# A nanobody against a PaaI family thioesterase

The nanobody covered a patch of β-sheet and adjoining loops on its target, a PaaI family thioesterase. Aromatic and aliphatic side chains lay exposed on the strands, with charged residues nearby.

Target sequence: MTLATPPVTPPAPTPDMRGFGDYVGTRTIAIRPNWGLVELDLDAWHLNGIPTVHGGVLLTLLDHACGAALTHGSDKALGRAAVTLSLNASFVRGVTGGKIFGIGTCVKRGRSIAFCDAQVEDETGRLIAKASGSFKMMK

Starting nanobody sequence: EVQLVESGGGQVETGGSLRLSCQASGSIENLFETAWFRQRPGKEREFVATILNVGDLTTYGSSVKGRFTISRDNAKSTVYLQMNSLKPEDTAVYYCYALSRRGESWGQGTQVTVSS

Here is the predicted structure of the unmutated complex.
């Protein structure tokens, strides 16, 4: 596999943009109460030296999915409704290309702290990664 | 692409009940979500109810909560919408919806008419 030429300049984040997630290329597909679906089209820049998708990229997708699961009914944009306090991930399977999906579920929504589960699957539904985390809800 | 076929629509009196069915062309266990939307006369299509693959978590639009129940039968690849305490405002074309790894799929719709 030949690595693609890196982008010359990533877009600068603005107050209404997610910044890092947009740079990585994760995209929200669906937001529902306590549930979110995000996707990422893998590019060579997402891979480590093995190669397989970089763990940091998987963490970004998992974190985004949790944020999407917390966004429904909020007056704040995704990425501004909550701040990650903890995210514990297991990386289960490598993947080198194609589309991967982050699936987030809010399992408990407290007044200040929410708890989410998330997983990453490939196009065939195989588990790539899973995580659980806690999030501070912004008021 | 998932093919979706609705049935069970029709005409019913205010206060009556109907059960809509949506037959999917493949296993619904692999879908992220199946749902019902509706389009009332002169209005945009609106969310009615959804059931997620994860934990069979259900969510309802505020105008139907407590009156409508979404469910599914994985063995029959079928999603249901039980509609109780129907009102004239529920008159609409009801669409089955699925979200898969290949994107969104919509049924052709089934008409529900609630008479006064």
């Amino acid at each position: 596999m030949t690595l693609a030429t890196p982008p010359v300049t990533p877009p600068a984040p603005t107050p209404d943009m997610r910044g890092f997630g947009d740079y990585v290329g994760t995209r929200t597909i669906a937001i529902r109460p306590n549930w979110g679906l995000v996707e990422l089209d893998l590019d060579a820049w997402h891979l480590n030296g093995i190669p397989t998708v970089h763990g940091g990229v998987l963490l970004t997708l998992l974190d985004h999915a949790c944020g999407a699961a917390l966004t429904h009914g909020s007056d704040k944009a995704l990425g501004r409704a909550a701040v990650t306090l903890s995210l514990n991930a297991s990386f289960v399977r490598g993947v080198t290309g194609g589309k991967i999906f982050g699936i987030g579920t809010c399992v408990k929504r407290g007044r200040s702290i929410a708890f989410c589960d998330a997983q990453v699957e490939d196009e065939t539904g195989r588990l790539i990664a899973k995580a659980s985390g806690s999030f501070k809800m912004m008021k | 692409e998932v093919q979706l076929v609705e049935s069970g629509g029709g005409q019913v009196e205010t206060g009556g009940s109907l059960r809509l069915s949506c037959q999917a062309s493949g296993s619904i266990e692999n879908l992220f979500e199946t749902a019902w939307f509706r389009q009332r006369p002169g209005k945009e299509r609106e969310f009615v109810a959804t059931i997620l693959n994860v934990g069979d978590l259900t969510t309802y639009g505020s105008s139907v909560k407590g009156r409508f129940t979404i469910s599914r039968d994985n063995a029959k690849s079928t999603v249901y919408l039980q509609m109780n305490s129907l009102k004239p405002e529920d008159t609409a074309v009801y669409y089955c919806y699925a979200l898969s790894r290949r994107g969104e799929s919509w049924g052709q719709g089934t008409q529900v008419t609630v008479s006064s």

All structures and changes in binding described here were predicted by computation, and none was checked by experiment. Each mutant was made from the parent sequence, meaning the best design up to that point, and was compared with it. Every edit was in the binder. Residues are numbered sequentially along each chain, without an antibody numbering scheme.

Mutant 1. F32A in CDR1 and T59N in CDR2 together had a strongly negative predicted effect. In the parent sequence, binder Phe32 lay against target Trp35, Leu37, Phe101 and Ile103, while binder Thr59 touched target Pro33. The mutant could not be placed reliably on the target, so its contacts were unknown. Removing a ring from a hydrophobic cluster was a plausible cause, although the two edits were not separated.

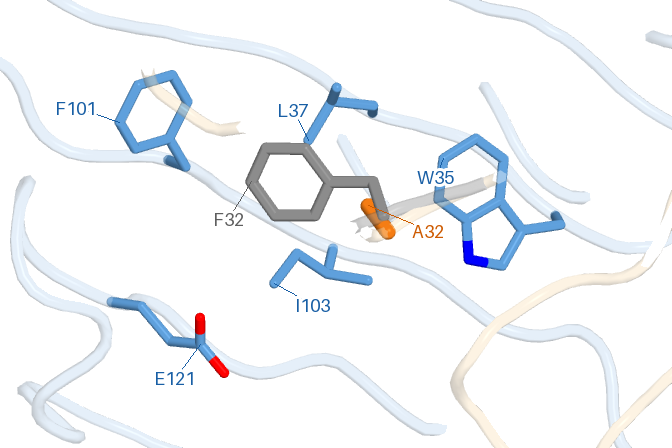
F32A near target Trp35, Leu37, Phe101 and Ile103, with the mutant laid onto the parent's pose, the old side chain in gray, the new one in orange and target residues in blue. Dashes in these pictures mark polar contacts in a single prediction; the discussion ignores those that don't recur across predictions.

Mutant 2. For L52I in CDR2 and L99I in CDR3, the predicted effect was negative. Binder residue 52 still touched target Trp35, and binder residue 99 kept target Leu37 while also reaching Ile29. The nanobody shifted, however. Isoleucine branches closer to the backbone than leucine, which may have altered the fit, but the contacts alone did not explain the decline.

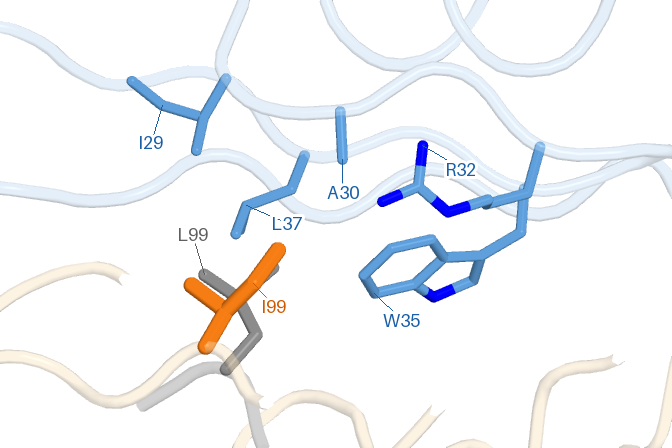
L99I beside target Ile29, Ala30, Trp35 and Leu37.

Mutant 3. Pairing E33Q in CDR1 with L52I had a negative predicted effect. Binder Glu33 had formed a salt bridge with target Arg32, and the neutral glutamine made a hydrogen bond instead. The pose moved: binder Ile52 touched target Arg32 as well as Trp35, binder Leu99 reached Trp35, and binder Thr59 left target Pro33. Losing the charge pair probably hurt, though L52I was common to this mutant and the previous one and may have contributed.

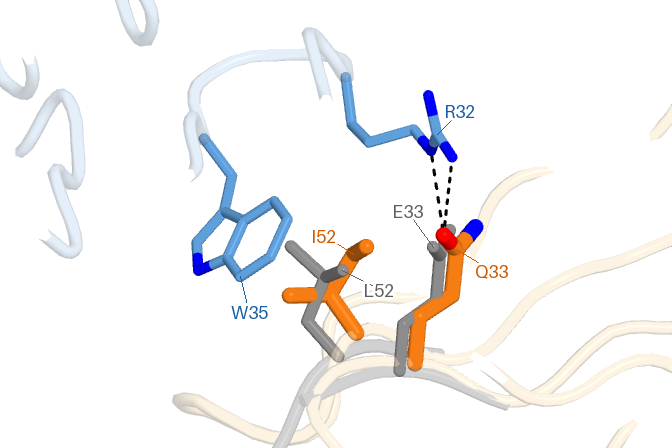
L52I and E33Q with target Arg32 and Trp35.

Mutant 4. The predicted effect of L57V in CDR2 was roughly neutral. Neither leucine nor valine made lasting contact with the target, which probably explained why shortening the side chain mattered so little. The edit was not kept.

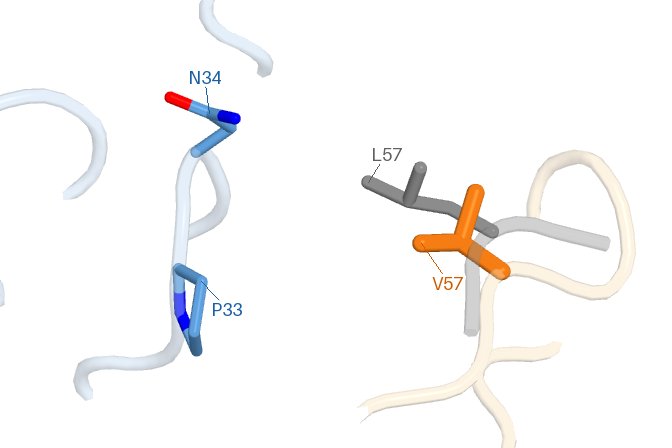
L57V with target Pro33 and Asn34.

Mutant 5. Two CDR2 edits, L52P and D56G, had a positive predicted effect. Proline preserved the contact that leucine had made with target Trp35. Binder Asp56 had lacked a stable partner, and the glycine only grazed target Trp35 and Thr105. The nanobody settled into a new pose in which its Glu33 also touched Trp35 and its framework residue Phe47 met target Arg32 and Pro33. Proline restricts a backbone and glycine frees it, so the pair may have reshaped the loop to allow a closer fit. Both edits entered the parent sequence.

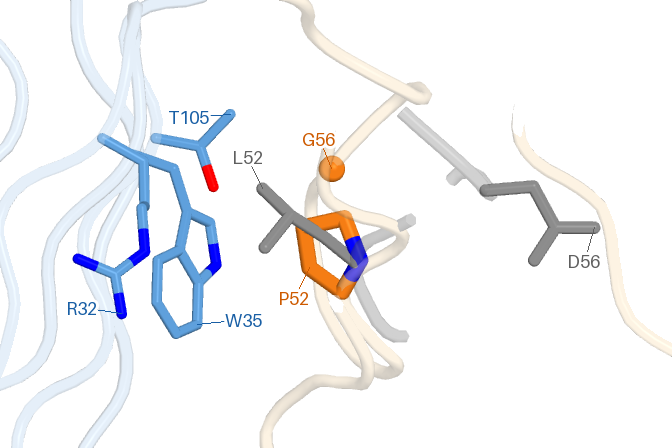
L52P and D56G near target Arg32, Trp35 and Thr105.

Mutant 6. With F32I in CDR1 and V54Y in CDR2, the predicted effect was strongly negative. Binder Phe32 had occupied the target's hydrophobic cluster. Binder Val54 had rested on target Ile103 and Gln119, with its backbone hydrogen-bonded to target Trp35. No trustworthy model of the new complex emerged. Isoleucine may have been a poor substitute for a flat ring, tyrosine may have been too large, or both.

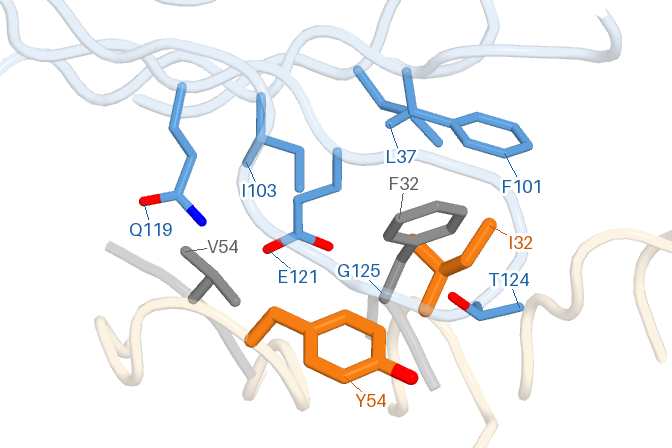
F32I and V54Y with target Leu37, Phe101, Ile103, Gln119 and Glu121.

Mutant 7. V54Y, T59V and L99K, spread over CDR2 and CDR3, gave a strongly negative predicted effect. Binder Tyr54 kept target Ile103 and hydrogen-bonded to Glu121, but lost valine's links to Trp35 and Gln119. Binder Val59 stayed on target Pro33. Binder Leu99 had touched target Ile29 and Leu37, whereas lysine lay on Ala30 and Leu37, bringing a charge to a nonpolar surface. The pose also changed, taking binder Phe47 off target Arg32 and Pro33, and binder Thr50 off Arg32. Any of these costs could have outweighed the new hydrogen bond.

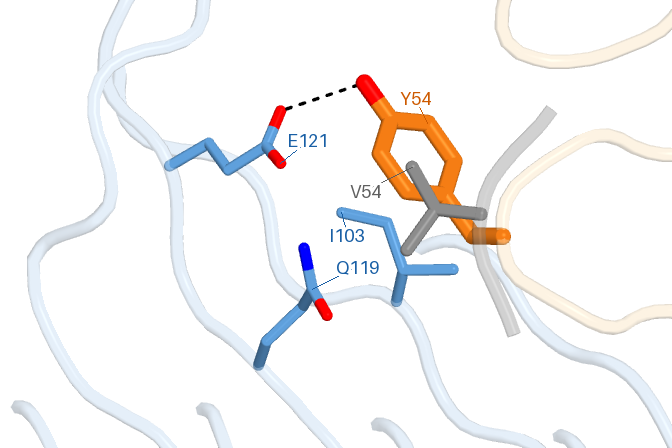
V54Y beside target Ile103, Gln119 and Glu121.

Mutant 8. The single CDR2 edit G55I had a positive predicted effect. Glycine had offered only a backbone hydrogen bond to target Thr105. Isoleucine bonded through its backbone to target Trp35 and spread its side chain over target Ile103, Thr105, Ala118 and Gln119, while binder Val54 gained contact with target Glu121. Because the edit stood alone, it accounted for the gain, probably by covering a stretch of sheet that glycine could not reach. It was carried forward.

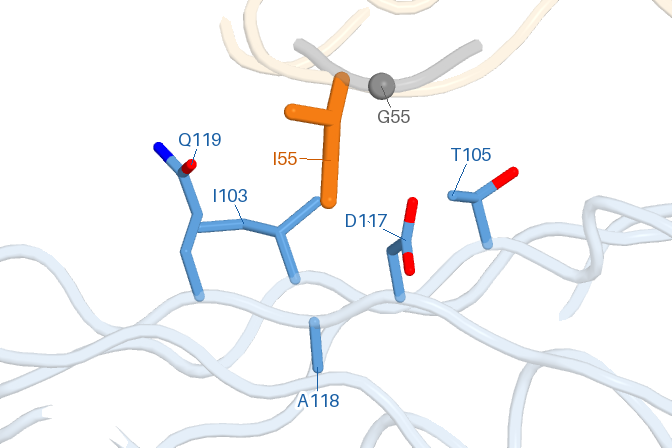
G55I among target Ile103, Thr105, Ala118 and Gln119.

Mutant 9. F32L and I55F were made together, and their predicted effect was negative. Binder Leu32 retained target Leu37 and Phe101 but lost Trp35 and Ile103. Binder Phe55 covered more of the sheet than isoleucine had, adding target Gly104 and Asp117. The backbone hydrogen bond to Trp35 passed back to binder Val54, which exchanged target Glu121 for Ile103. Thinner packing at position 32 was a likely cost, though the larger ring at 55 could not be judged separately.

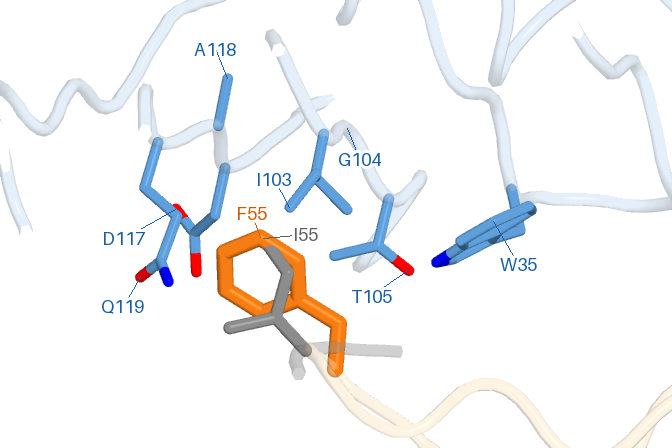
I55F with target Trp35, Ile103, Thr105, Asp117 and Gln119.

Mutant 10. I55Y in CDR2 and R101H in CDR3 left predicted binding about the same. Binder Tyr55 kept only target Thr105 among isoleucine's partners, but reached Val107 and hydrogen-bonded to Asp117. Binder His101 stayed against target Phe101 and Glu123, added Gly125, and replaced arginine's salt bridge to Glu121 with a hydrogen bond. Gains and losses may have cancelled, and the parent sequence was retained.

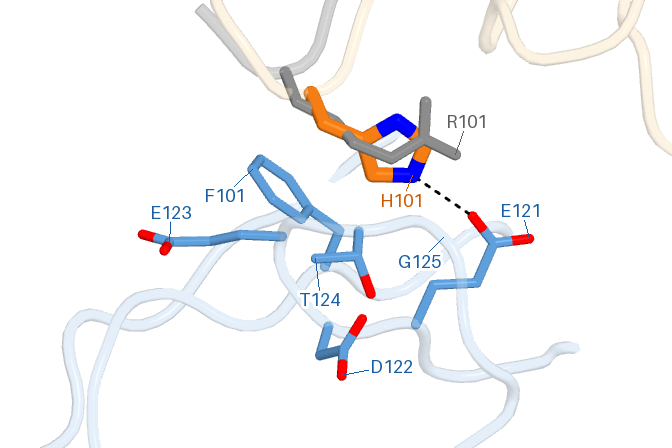
R101H near target Phe101, Glu121, Glu123 and Gly125.

Mutant 11. On its own, T59W in CDR2 had a strongly negative predicted effect. Binder Thr59 had both touched target Pro33 and hydrogen-bonded to its backbone, and tryptophan kept only the packing. The nanobody moved so that its Leu57 met target Trp35, while its Phe47 and Thr50 lost their contacts at target Arg32 and Pro33. The bulky ring apparently pushed this edge of the interface open, where a small hydroxyl-bearing side chain had fitted.

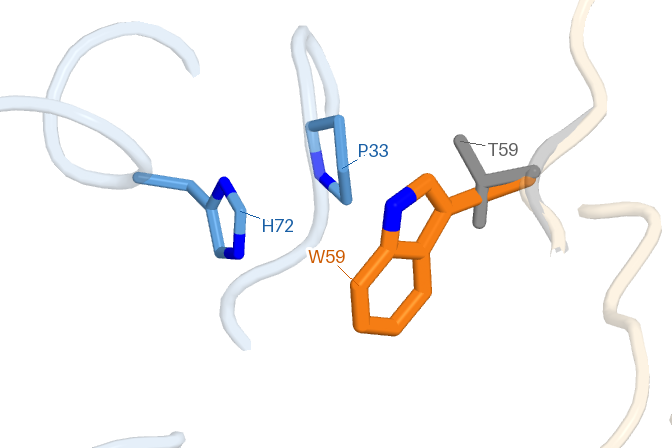
T59W with target Pro33 and His72, with the old binder laid onto the new pose.

Mutant 12. The predicted effect of the CDR2 pair T50Y and T59F was strongly negative. Binder Tyr50 kept threonine's contact with target Arg32, added Pro33 and hydrogen-bonded to the Pro33 backbone. Binder Phe59 still touched Pro33 but had no hydroxyl to bond with it. In the altered pose, binder Leu57 reached target Trp35 and binder Arg101 bonded to the backbone of target Asp122. However, binder Phe47 again lost its contacts, and binder Val54 left target Glu121. The resemblance to mutant 11 suggested crowding near Pro33.

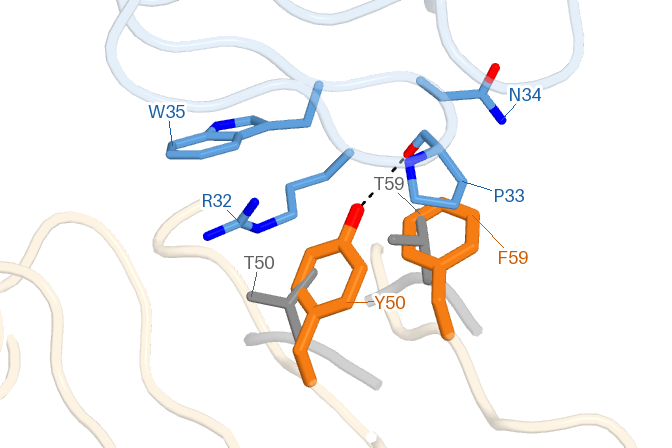
T50Y and T59F beside target Arg32, Pro33, Asn34 and Trp35.

Mutant 13. E33P, G56N and L99R, one in each CDR, produced a strongly negative predicted effect. Binder Glu33 had paired with target Arg32 and touched Trp35, binder Gly56 had only brushed the surface, and binder Leu99 had covered target Ile29 and Leu37. The mutant's placement was too uncertain for new contacts to be read. Proline could not supply the salt bridge, asparagine may have constrained the loop, and arginine put a charge at a hydrophobic position, but their shares remained unknown.

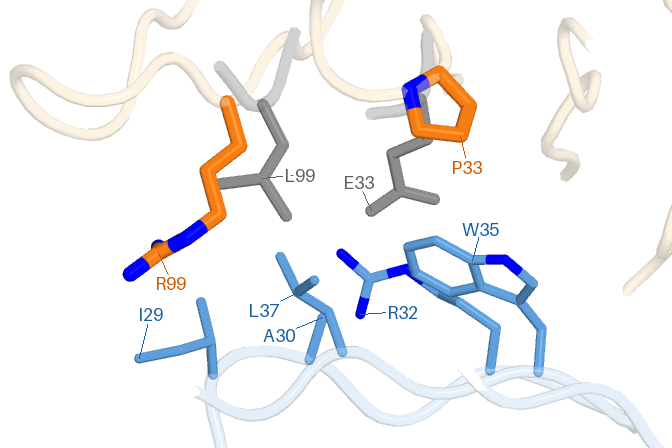
L99R and E33P near target Ile29, Arg32, Trp35 and Leu37, with the mutant laid onto the parent's pose.

Mutant 14. For L99M and R101Q, both in CDR3, the predicted effect was negative. Methionine matched leucine's contacts with target Ile29 and Leu37. Glutamine remained against target Phe101 and Glu123 but lost the salt bridge to Glu121, and unlike the histidine of mutant 10 it made no hydrogen bond in its place. That loss was the most visible explanation, although a cost from methionine could not be excluded.

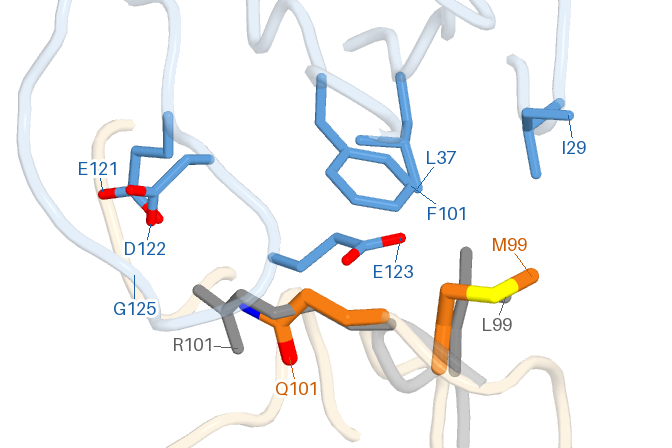
R101Q and L99M with target Ile29, Leu37, Phe101, Glu121 and Glu123.

Mutant 15. Combining F32L and E33D in CDR1 with Y97D in CDR3 had a strongly negative predicted effect. Of phenylalanine's partners, binder Leu32 kept only target Leu37. Binder Asp33 preserved the salt bridge to target Arg32, though not the packing against it, and binder Asp97 formed another bridge where tyrosine had hardly reached that arginine. Binder Val54 gained target Ile103, and binder Leu99 gained Ala30 and Trp35. The added charge pairing apparently did not make up for poorer coverage of the hydrophobic cluster, and either aspartate may have carried its own cost.

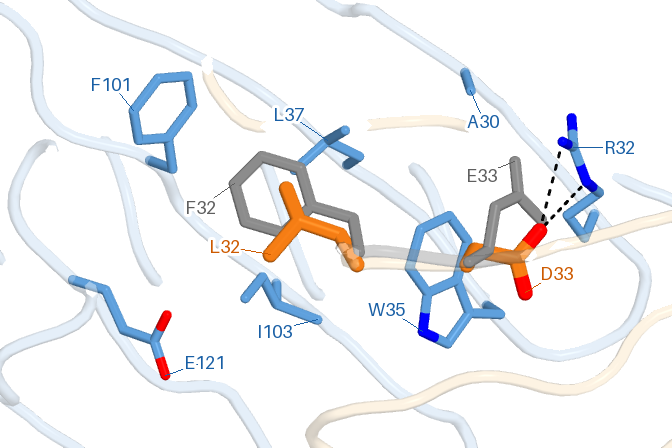
F32L and E33D near target Arg32, Trp35, Leu37, Phe101 and Ile103.

Mutant 16. When F32Y was combined with V54D, the predicted effect was strongly negative. Binder Phe32 had sat in the hydrophobic cluster, and binder Val54 against target Gln119 and Glu121. No dependable pose was found for the mutant. The tyrosine hydroxyl may have been hard to bury, and the aspartate may have been repelled by Glu121, but neither idea was tested alone.

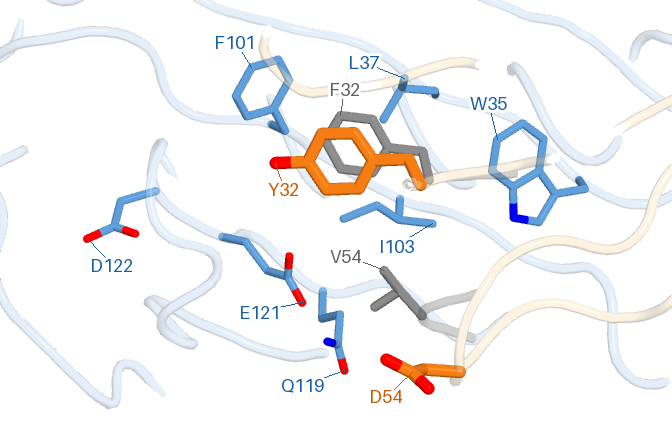
F32Y and V54D near target Trp35, Phe101, Ile103, Gln119 and Glu121, with the mutant laid onto the parent's pose.

Mutant 17. I28L and T34L in CDR1, together with T58P in CDR2, had a positive predicted effect. None of these positions held a persistent contact with the target before or after, so contacts did not explain the gain. The edits may have improved the nanobody's internal packing or steadied its loops. All three joined the parent sequence.

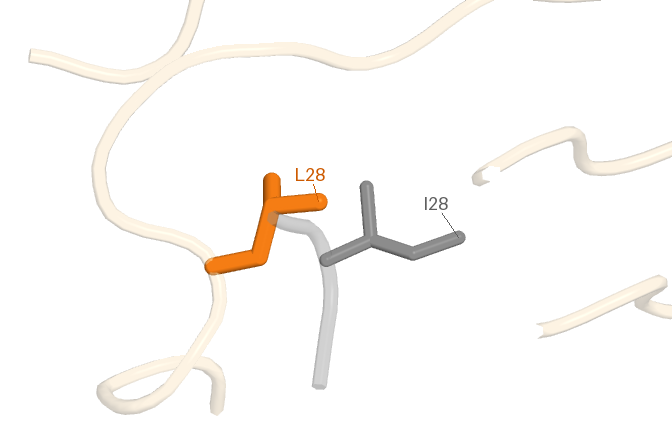
I28L, with no target residue close enough to be drawn.

Mutant 18. T50N in CDR2 was about neutral in its predicted effect. Threonine had rested against target Arg32, whereas asparagine only skimmed Arg32 and Trp35. Binder Arg101 gained target Gly125, and binder Leu99 lost target Ile29. Position 50 seemed to tolerate another small polar residue, but the edit was not kept.

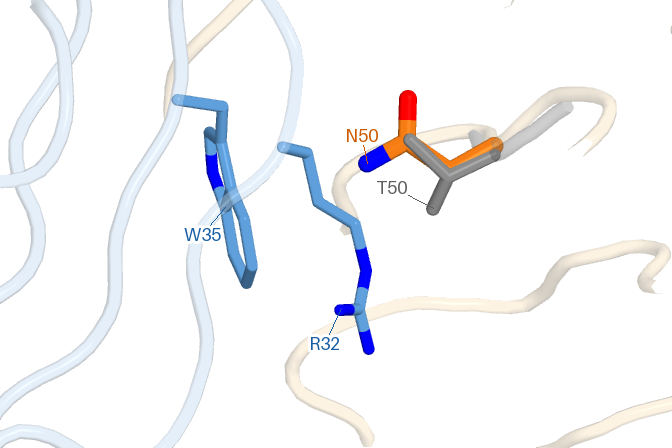
T50N beside target Arg32 and Trp35.

The best design was mutant 17, which carried I28L, T34L, L52P, G55I, D56G and T58P. It was predicted to bind far better than the starting nanobody, and its interface was modelled with confidence.

Final sequence: EVQLVESGGGQVETGGSLRLSCQASGSLENLFELAWFRQRPGKEREFVATIPNVIGLPTYGSSVKGRFTISRDNAKSTVYLQMNSLKPEDTAVYYCYALSRRGESWGQGTQVTVSS

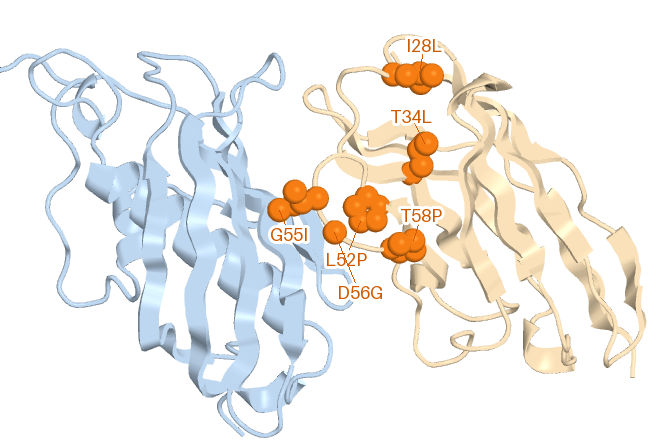
The whole final complex, with the target in pale blue, the binder in pale orange and the side chains that differ from the start as orange spheres.

At the center of the interface, the predictions favored phenylalanine at binder position 32, against target Trp35, Leu37, Phe101 and Ile103. Every mutant that replaced it fared worse, though each also carried other edits. Around it they favored isoleucine at binder 55 to cover the sheet near target Thr105, which was the only gain traced to a single edit, and leucine at binder 99 for target Ile29 and Leu37. Proline at binder 52, against target Trp35, was favored together with glycine at 56. Binder Leu28, Leu34 and Pro58 helped as a group without lasting target contacts.

Beside this hydrophobic patch, the predictions favored matching charges: glutamate at binder 33 for target Arg32, and arginine at binder 101 for target Glu121, with histidine tolerated in one combination. Near target Arg32 and Pro33 they favored small polar residues at binder 50 and 59, especially threonine at 59, with binder Phe47 remaining in contact. The clearest thing to avoid was a large aromatic residue at 59. On the weaker evidence of combined edits, the predictions also disfavored a smaller or more polar side chain at binder 32, loss of the negative charge at 33, tyrosine or aspartate in place of Val54, and a positive charge at 99.